# Nanobody substitutions at a glutaredoxin surface

The surface this nanobody covers belongs to a glutaredoxin domain-containing protein from Alteromonadales. A loop carrying a tryptophan and a cysteine runs into a helix bearing a proline and a tyrosine. Neighbouring loops offer exposed backbone, hydrophobic side chains and glutamates.

Target sequence: MDNQNSWAHKIKEVISYGLIVTVGLAMGYGVKYGIEKYNEEPAFIQTNTQAHFENTNNKVVIYTTQWCPYCKKAKKFLTEKNIAFTERDIELGDKTIDDLFASINSPGVPKIVIGNVIINGFNTQLITKNLNDQTLL

Starting nanobody: QVQLVETGGGLVQPGGSLRLSCTASGFTSSNSYMYWVRQAPGKGLEWLSGIELANGVTSYARSVKGRFTISRDNAKNTLYLQMNSLQPDDTAVYFCVKARASNGYYSLKKYWGQGTQVTVSS

Co-folded model of the target and the binder:
């Protein structure tokens, strides 16, 4: 029957669209899951930090937001240890700050830059270690 | 998945009061920061007040301190903003926002409500 080829093509098209939709949904779900898992940040990154220090004489830079309680705790910790630091608020709309923060490739606050290390979050042990490594304590 | 729904907006005269509510549904973590922002017509987002869910510590922007009070009801998974002494420049869409805490940091991936309109006009 001449319709056998027509029906076979239509069935192949339906199966193909079903497979495309299924693969697309699976890829979308997998991308969402991977993004969520990847957003669990490492405790620190060791990297070239020179750009973060070009506009300051301070040996510590901290990236913050106005609302961030861990950022306030980190600043208090540094102040109590008599450590001068440069605060960069990532929500000011300052392009220079935006570009510097984006270069970290790690979305979250606070970020604390000391020497060649970027510390993800308020971690007193890591902060203290890196301050000591820079002979700031 | 967390969903946030704001209610309690509306029209109020200058000097009046409103209480906004933000109800969270889905799995919620006690290690989160919830806060209110607003967006006035033609302006950017302005942070107003926040609360750390784990310890109840609150904070306020200078522009609203003394007039606005943030609170929560953990049993109802609801965040409140009591707004007193409202003036026309408080007119805005008000959003509640939730940021997940992890390992001494807050993720910039945040959950937002759809917003509720507050209009202060005579």
């Amino acid at each position: 029957m001449d319709n056998q080829n027509s029906w076979a093509h239509k069935i192949k098209e339906v199966i193909s669209y079903g497979l495309i939709v299924t693969v697309g949904l699976a890829m979308g779900y997998g991308v969402k899951y991977g993004i969520e898992k990847y957003n669990e940040e490492p405790a620190f990154i060791q990297t070239n930090t020179q750009a973060h220090f070009e506009n300051t004489n301070n040996k510590v830079v901290i990236y913050t937001t106005q609302w961030c309680p861990y950022c306030k705790k980190a600043k208090k910790f540094l102040t109590e240890k008599n450590i001068a630091f440069t605060e960069r608020d990532i929500e000011l709309g300052d392009k220079t700050i935006d570009d510097l923060f984006a270069s970290i490739n790690s979305p979250g606050v606070p970020k604390i830059v000391i020497g060649n290390v970027i510390i993800n979050g308020f971690n007193t042990q890591l902060i203290t270690k890196n301050l000591n490594d820079q002979t700031l304590l | 998945q967390v969903q946030l729904v704001e209610t309690g907006g509306g029209l109020v005269q200058p000097g009046g009061s409103l209480r906004l509510s933000c109800t969270a549904s889905g799995f919620t973590s006690s290690n989160s920061y919830m806060y209110w922002v607003r967006q006035a017509p033609g302006k950017g987002l302005e942070w107003l007040s926040g609360i750390e869910l784990a310890n109840g510590v609150t904070s306020y922007a200078r522009s609203v301190k003394g007039r606005f009070t943030i609170s929560r009801d953990n049993a109802k998974n609801t965040l409140y903003l009591q707004m007193n002494s409202l003036q026309p420049d408080d007119t805005a869409v008000y959003f509640c926002v939730k940021a997940r805490a992890s390992n001494g940091y807050y993720s910039l991936k945040k959950y937002w409500g759809q917003g509720t309109q507050v209009t202060v006009s005579s």

Nothing here rests on measurement: every structure and every effect is predicted. Residues are numbered sequentially along each chain, without an antibody numbering scheme. Each candidate adds a substitution to the current lead, which is initially the starting nanobody.

## E52R

On this prediction, E52R would make binding far weaker. The binder's Glu52, in CDR2, rests against Pro69 in the target's helix. With arginine there is no reliable pose, perhaps because a longer, positive side chain sits poorly near target Lys73.

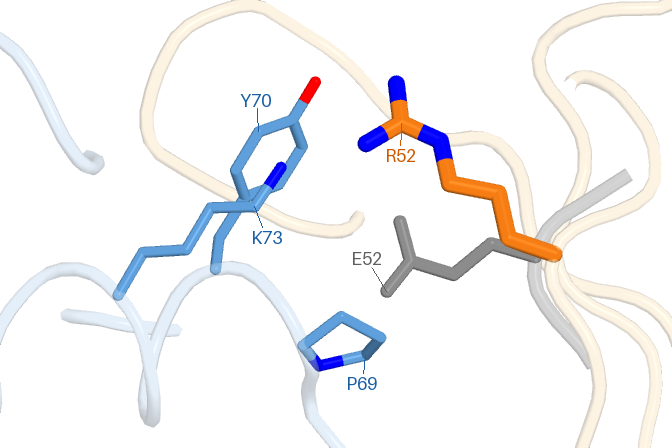
E52R overlaid on the lead's pose, with the old side chain gray, the new one orange, and target Pro69, Tyr70 and Lys73 blue. Here and below, any dashes link polar atoms that lie close in one sampled model; the text goes by what most predictions agree on, which may be fewer bonds.

## Y106F

The Y106F variant suffers a large loss of predicted affinity. Tyr106, in CDR3, lies across target Trp67, Cys68, Pro69 and Tyr70, and its backbone hydrogen-bonds to that of target Val109. The variant cannot be placed with confidence. Phenylalanine could in principle make the same contacts, so they do not explain the result.

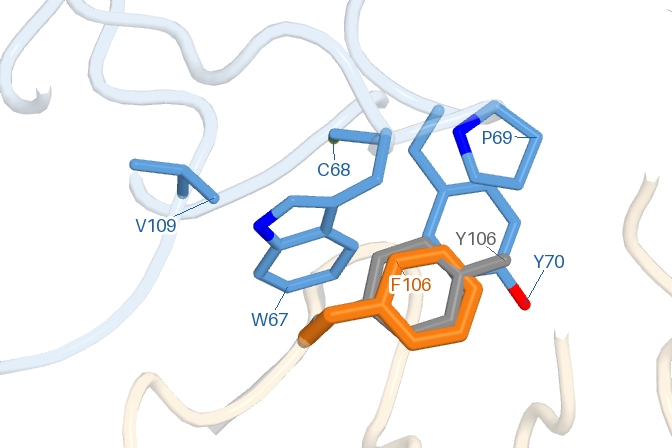
Y106F beside target Trp67, Cys68, Pro69, Tyr70 and Val109.

## G104A

With G104A, modelled binding deteriorates sharply relative to the current lead. CDR3's Gly104 forms a backbone hydrogen bond with target Phe122, whereas the alanine variant finds no convincing pose. The loop may need glycine's small size or its unusual backbone angles.

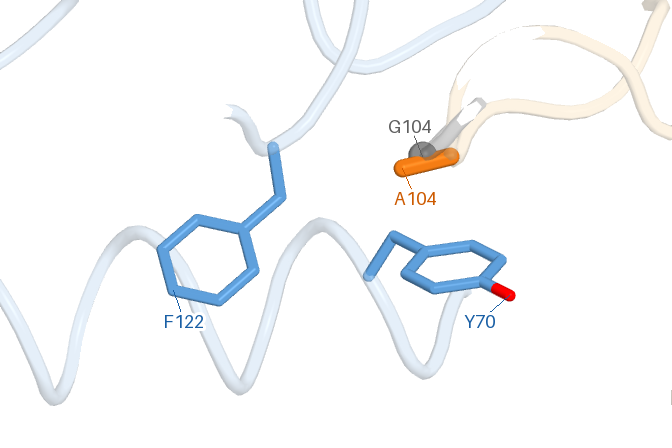
G104A with target Tyr70 and Phe122.

## Y35I

Following Y35I, the complex is predicted to be less stable. Isoleucine at this CDR1 position still touches target Trp67, but the nanobody shifts. Its Tyr33 loses a hydrogen bond to the Trp67 backbone, and its Glu52 and Leu108 leave target Pro69 and Ile90, respectively. Binder Tyr105 gains a hydrogen bond to target Glu41 and contact with Gly108 and Val109, apparently too little to compensate.

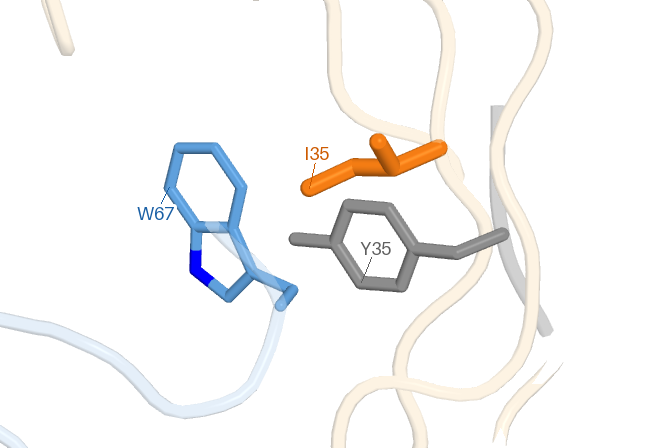
Y35I next to target Trp67.

## G104P

For G104P, computed affinity falls far below that of the current lead. Proline keeps the backbone hydrogen bond to target Phe122 and adds packing against Gly121 and Phe122. However, the pose moves, and binder Leu108 loses target Pro107. As with alanine, the likely cost is a CDR3 shape that suits glycine.

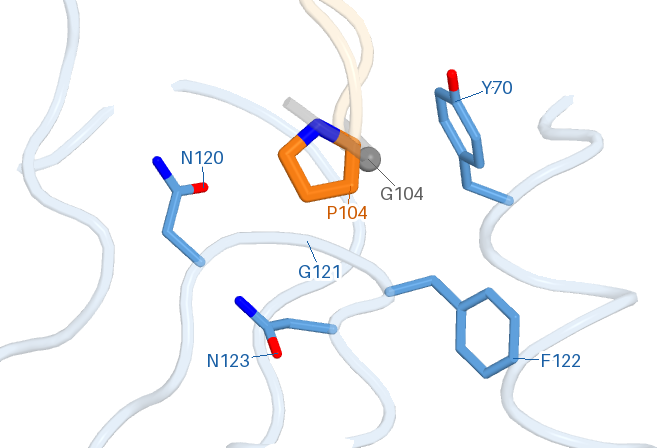
G104P among target Tyr70, Asn120, Gly121, Phe122 and Asn123.

## Y33W

With Y33W, affinity is expected to decrease. Tryptophan preserves this CDR1 residue's packing against target Trp67 and Pro69, but drops its hydrogen bond to the Trp67 backbone. Binder Tyr35, Trp47 and Glu52 lose touch with target Trp67, Gln66 and Pro69, respectively, suggesting that the larger ring disturbs its neighbours. Binder Leu108 does gain contact with target Trp67 and a backbone hydrogen bond to Pro107.

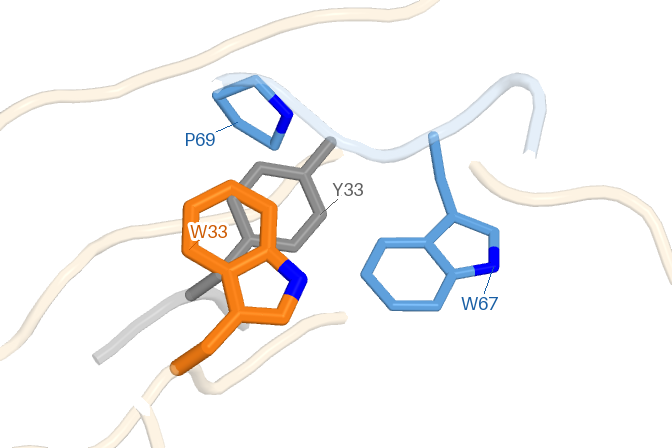
Y33W with target Trp67 and Pro69.

## Y106P

The prediction is that Y106P would make binding much weaker. No dependable pose emerges to replace tyrosine's contacts with target Trp67 through Tyr70. Proline restricts the backbone and lacks an amide hydrogen, so it may disrupt the pairing with target Val109.

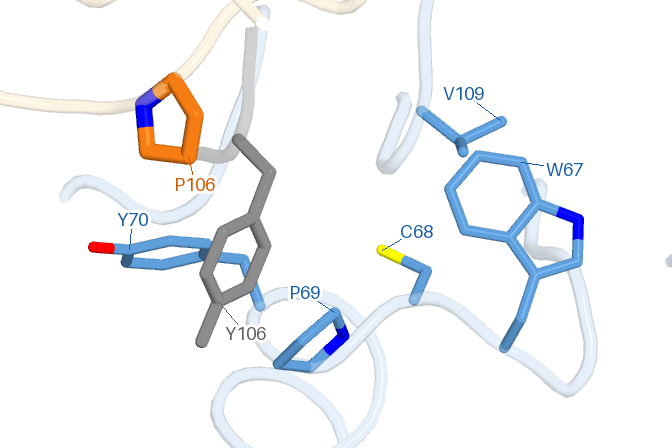
Y106P alongside target Trp67 through Tyr70 and Val109.

## Y105H

The Y105H variant loses predicted affinity. Tyr105, in CDR3, touches both Glu41 in a target loop and Asn120 in a strand. Histidine retains only Asn120, plausibly because its smaller ring has less reach.

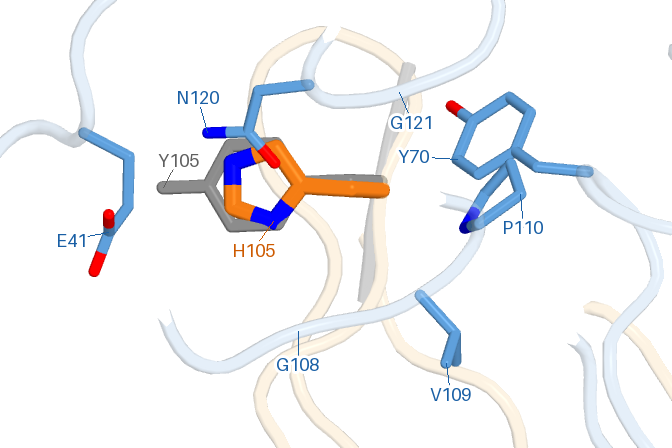
Y105H amid target residues including Glu41 and Asn120.

## N103P

With N103P, computed binding deteriorates compared with the current lead. CDR3's Asn103 only grazes target Asn120 and Gly121, and proline merely brushes target Tyr70. Yet the pose changes, separating binder Glu52 from target Pro69 and binder Ala99 from target Trp67. Stiffening the loop may displace contacts some distance away.

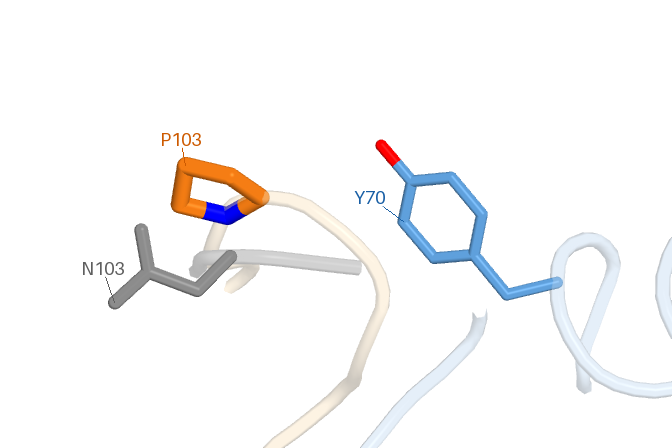
N103P near target Tyr70.

## E52W

After E52W, the modelled complex is far less stable. Glutamate fits against target Pro69, but the tryptophan variant has no trustworthy placement. A bulky, uncharged ring is probably hard to accommodate beside this helix.

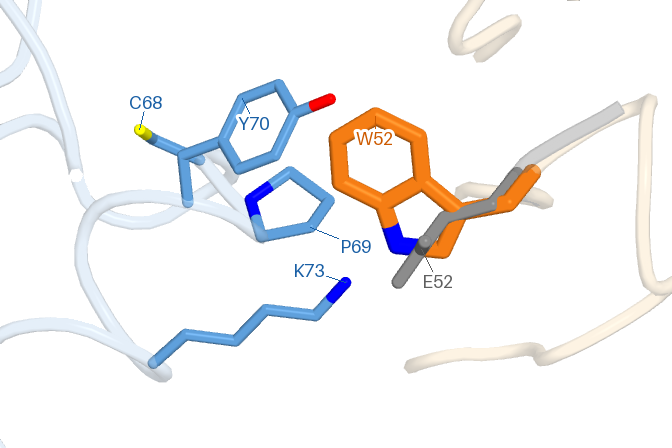
E52W overlaid on the lead's pose, with target Cys68, Pro69, Tyr70 and Lys73.

## E52D

For E52D, predicted affinity is lower than the current lead's. Aspartate keeps the charge but is a carbon shorter, and it loses target Pro69 without finding another steady partner. Elsewhere, binder Tyr105 gains target Gly108, while binder Leu108 gains target Trp67 and a backbone hydrogen bond to Pro107. Negative charge alone seems insufficient at position 52.

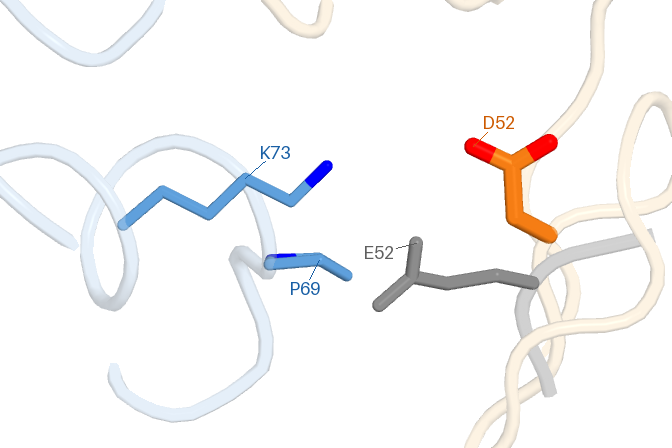
E52D with target Pro69 and Lys73.

## Y35E

With Y35E, affinity is expected to drop steeply. Binder Tyr35 leans on target Trp67, and the variant yields no credible pose. Burying a charge against tryptophan is likely costly, which would fit the milder loss with hydrophobic isoleucine.

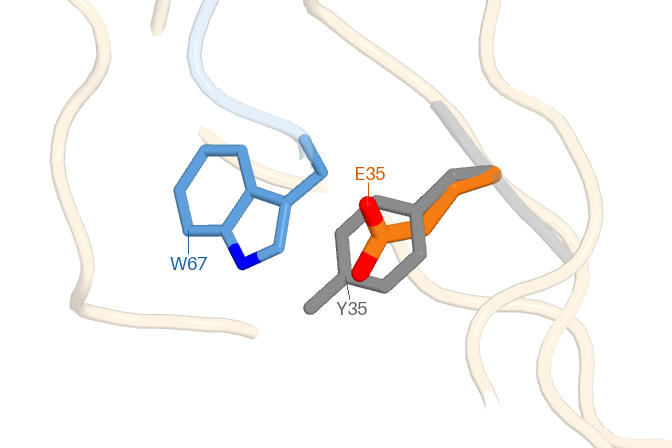
Y35E overlaid on the lead's pose, beside target Trp67.

## Y33M

As modelled, Y33M would make binding far weaker. Binder Tyr33 supplies a ring against target Trp67 and Pro69, plus a hydrogen bond to the Trp67 backbone. With methionine, the pose is uncertain. Tryptophan at least keeps a ring, which may be why it costs less.

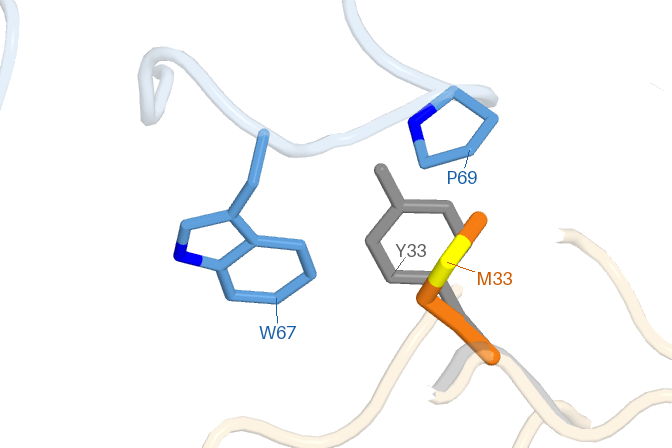
Y33M overlaid on the lead's pose, with target Trp67 and Pro69.

## Y106V

The Y106V variant gains predicted affinity and becomes the current lead. Valine keeps target Trp67, Tyr70 and the backbone bond to Val109, while giving up Cys68 and Pro69. Binder Glu52 now reaches target Tyr70, and binder Leu108 adds target Trp67 and a backbone hydrogen bond to Pro107. Binder Trp47 and Ala99 release target Gln66 and Trp67, respectively.

Valine's branched side chain favors an extended backbone, which could support the pairing with Val109. Neither ring nor hydroxyl appears essential, leaving the phenylalanine result unexplained.

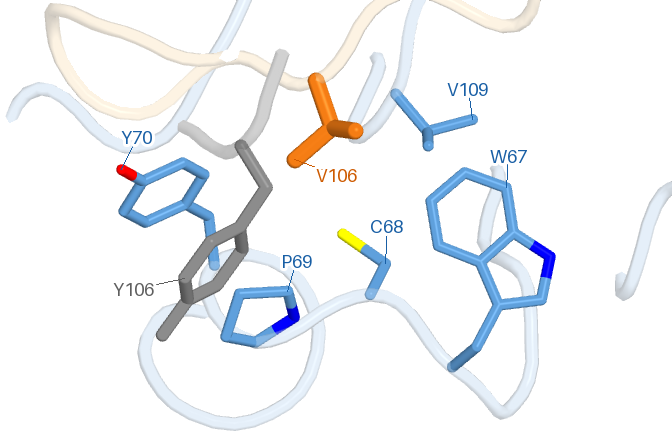
Y106V with target Trp67 through Tyr70 and Val109.

## K110R

With K110R added to Y106V, modelled binding improves, and this candidate becomes the current lead. At this CDR3 position, both lysine and arginine touch target Trp67 and form a salt bridge with Glu91. Arginine's broad, flat charged group may serve these partners better. Binder Trp47 also picks up target Lys72, and binder Val106 picks up target Cys68.

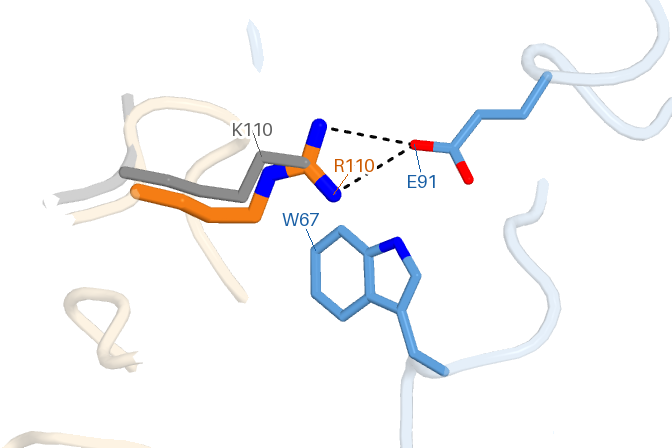
K110R with target Trp67 and Glu91.

## Y105R

Following Y105R, the complex is predicted to be more stable, and the substitution is kept. In the lead, Tyr105 touches target Glu41 and Gly108. Arginine instead lies against target Asn120 and hydrogen-bonds to its backbone, a bond the shorter histidine may be unable to reach. Binder Ala99 regains target Trp67 and binder Val106 meets target Pro69, although binder Leu108 loses its packing and hydrogen bond with target Pro107.

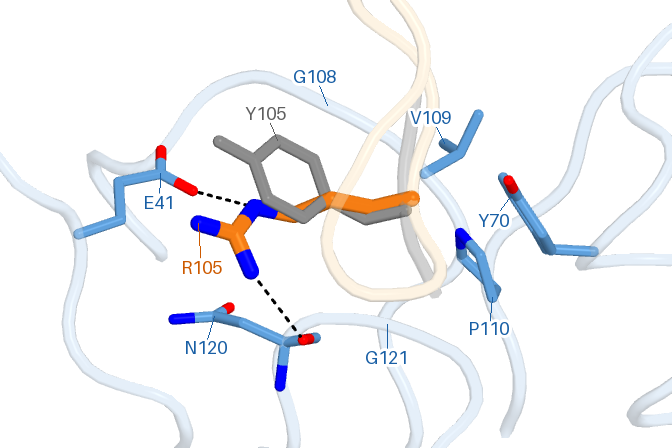
Y105R amid target residues including Glu41, Gly108 and Asn120.

## Y105R, Y106V and K110R together

The best design in the series carries these three CDR3 substitutions and is predicted, with a confidently modelled interface, to bind far better than the start.

Final nanobody: QVQLVETGGGLVQPGGSLRLSCTASGFTSSNSYMYWVRQAPGKGLEWLSGIELANGVTSYARSVKGRFTISRDNAKNTLYLQMNSLQPDDTAVYFCVKARASNGRVSLKRYWGQGTQVTVSS

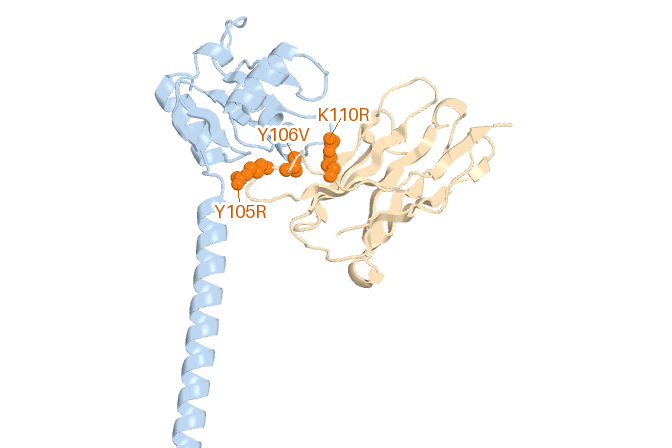
The final complex, with the target pale blue, the binder pale orange, and the Y105R, Y106V and K110R side chains as orange spheres.

## What this target wants from a binder

The predictions favor surrounding target Trp67, here with the binder's Tyr33, Tyr35, Trp47, Ala99, Val106, Leu108 and Arg110. Tyrosine is preferred at binder positions 33 and 35, with the former also bonding to the target's backbone.

In CDR3, they favor glycine at 104 and compact valine at 106, whose backbones pair with target Phe122 and Val109. Hydrophobic Leu108 also covers target Ile90, Phe101 and Val109, though no alternative is tested there.

Long, charged side chains suit the polar sites: binder Arg105 for the backbone of target Asn120, Arg110 for target Glu91, and Glu52 for target Pro69 and, in the final model, a salt bridge with Lys73.

The predictions disfavor proline at binder positions 103, 104 and 106, alanine at 104, histidine at 105 and phenylalanine at 106. They also argue against replacing either CDR1 tyrosine, or making position 52 shorter, bulkier or positive.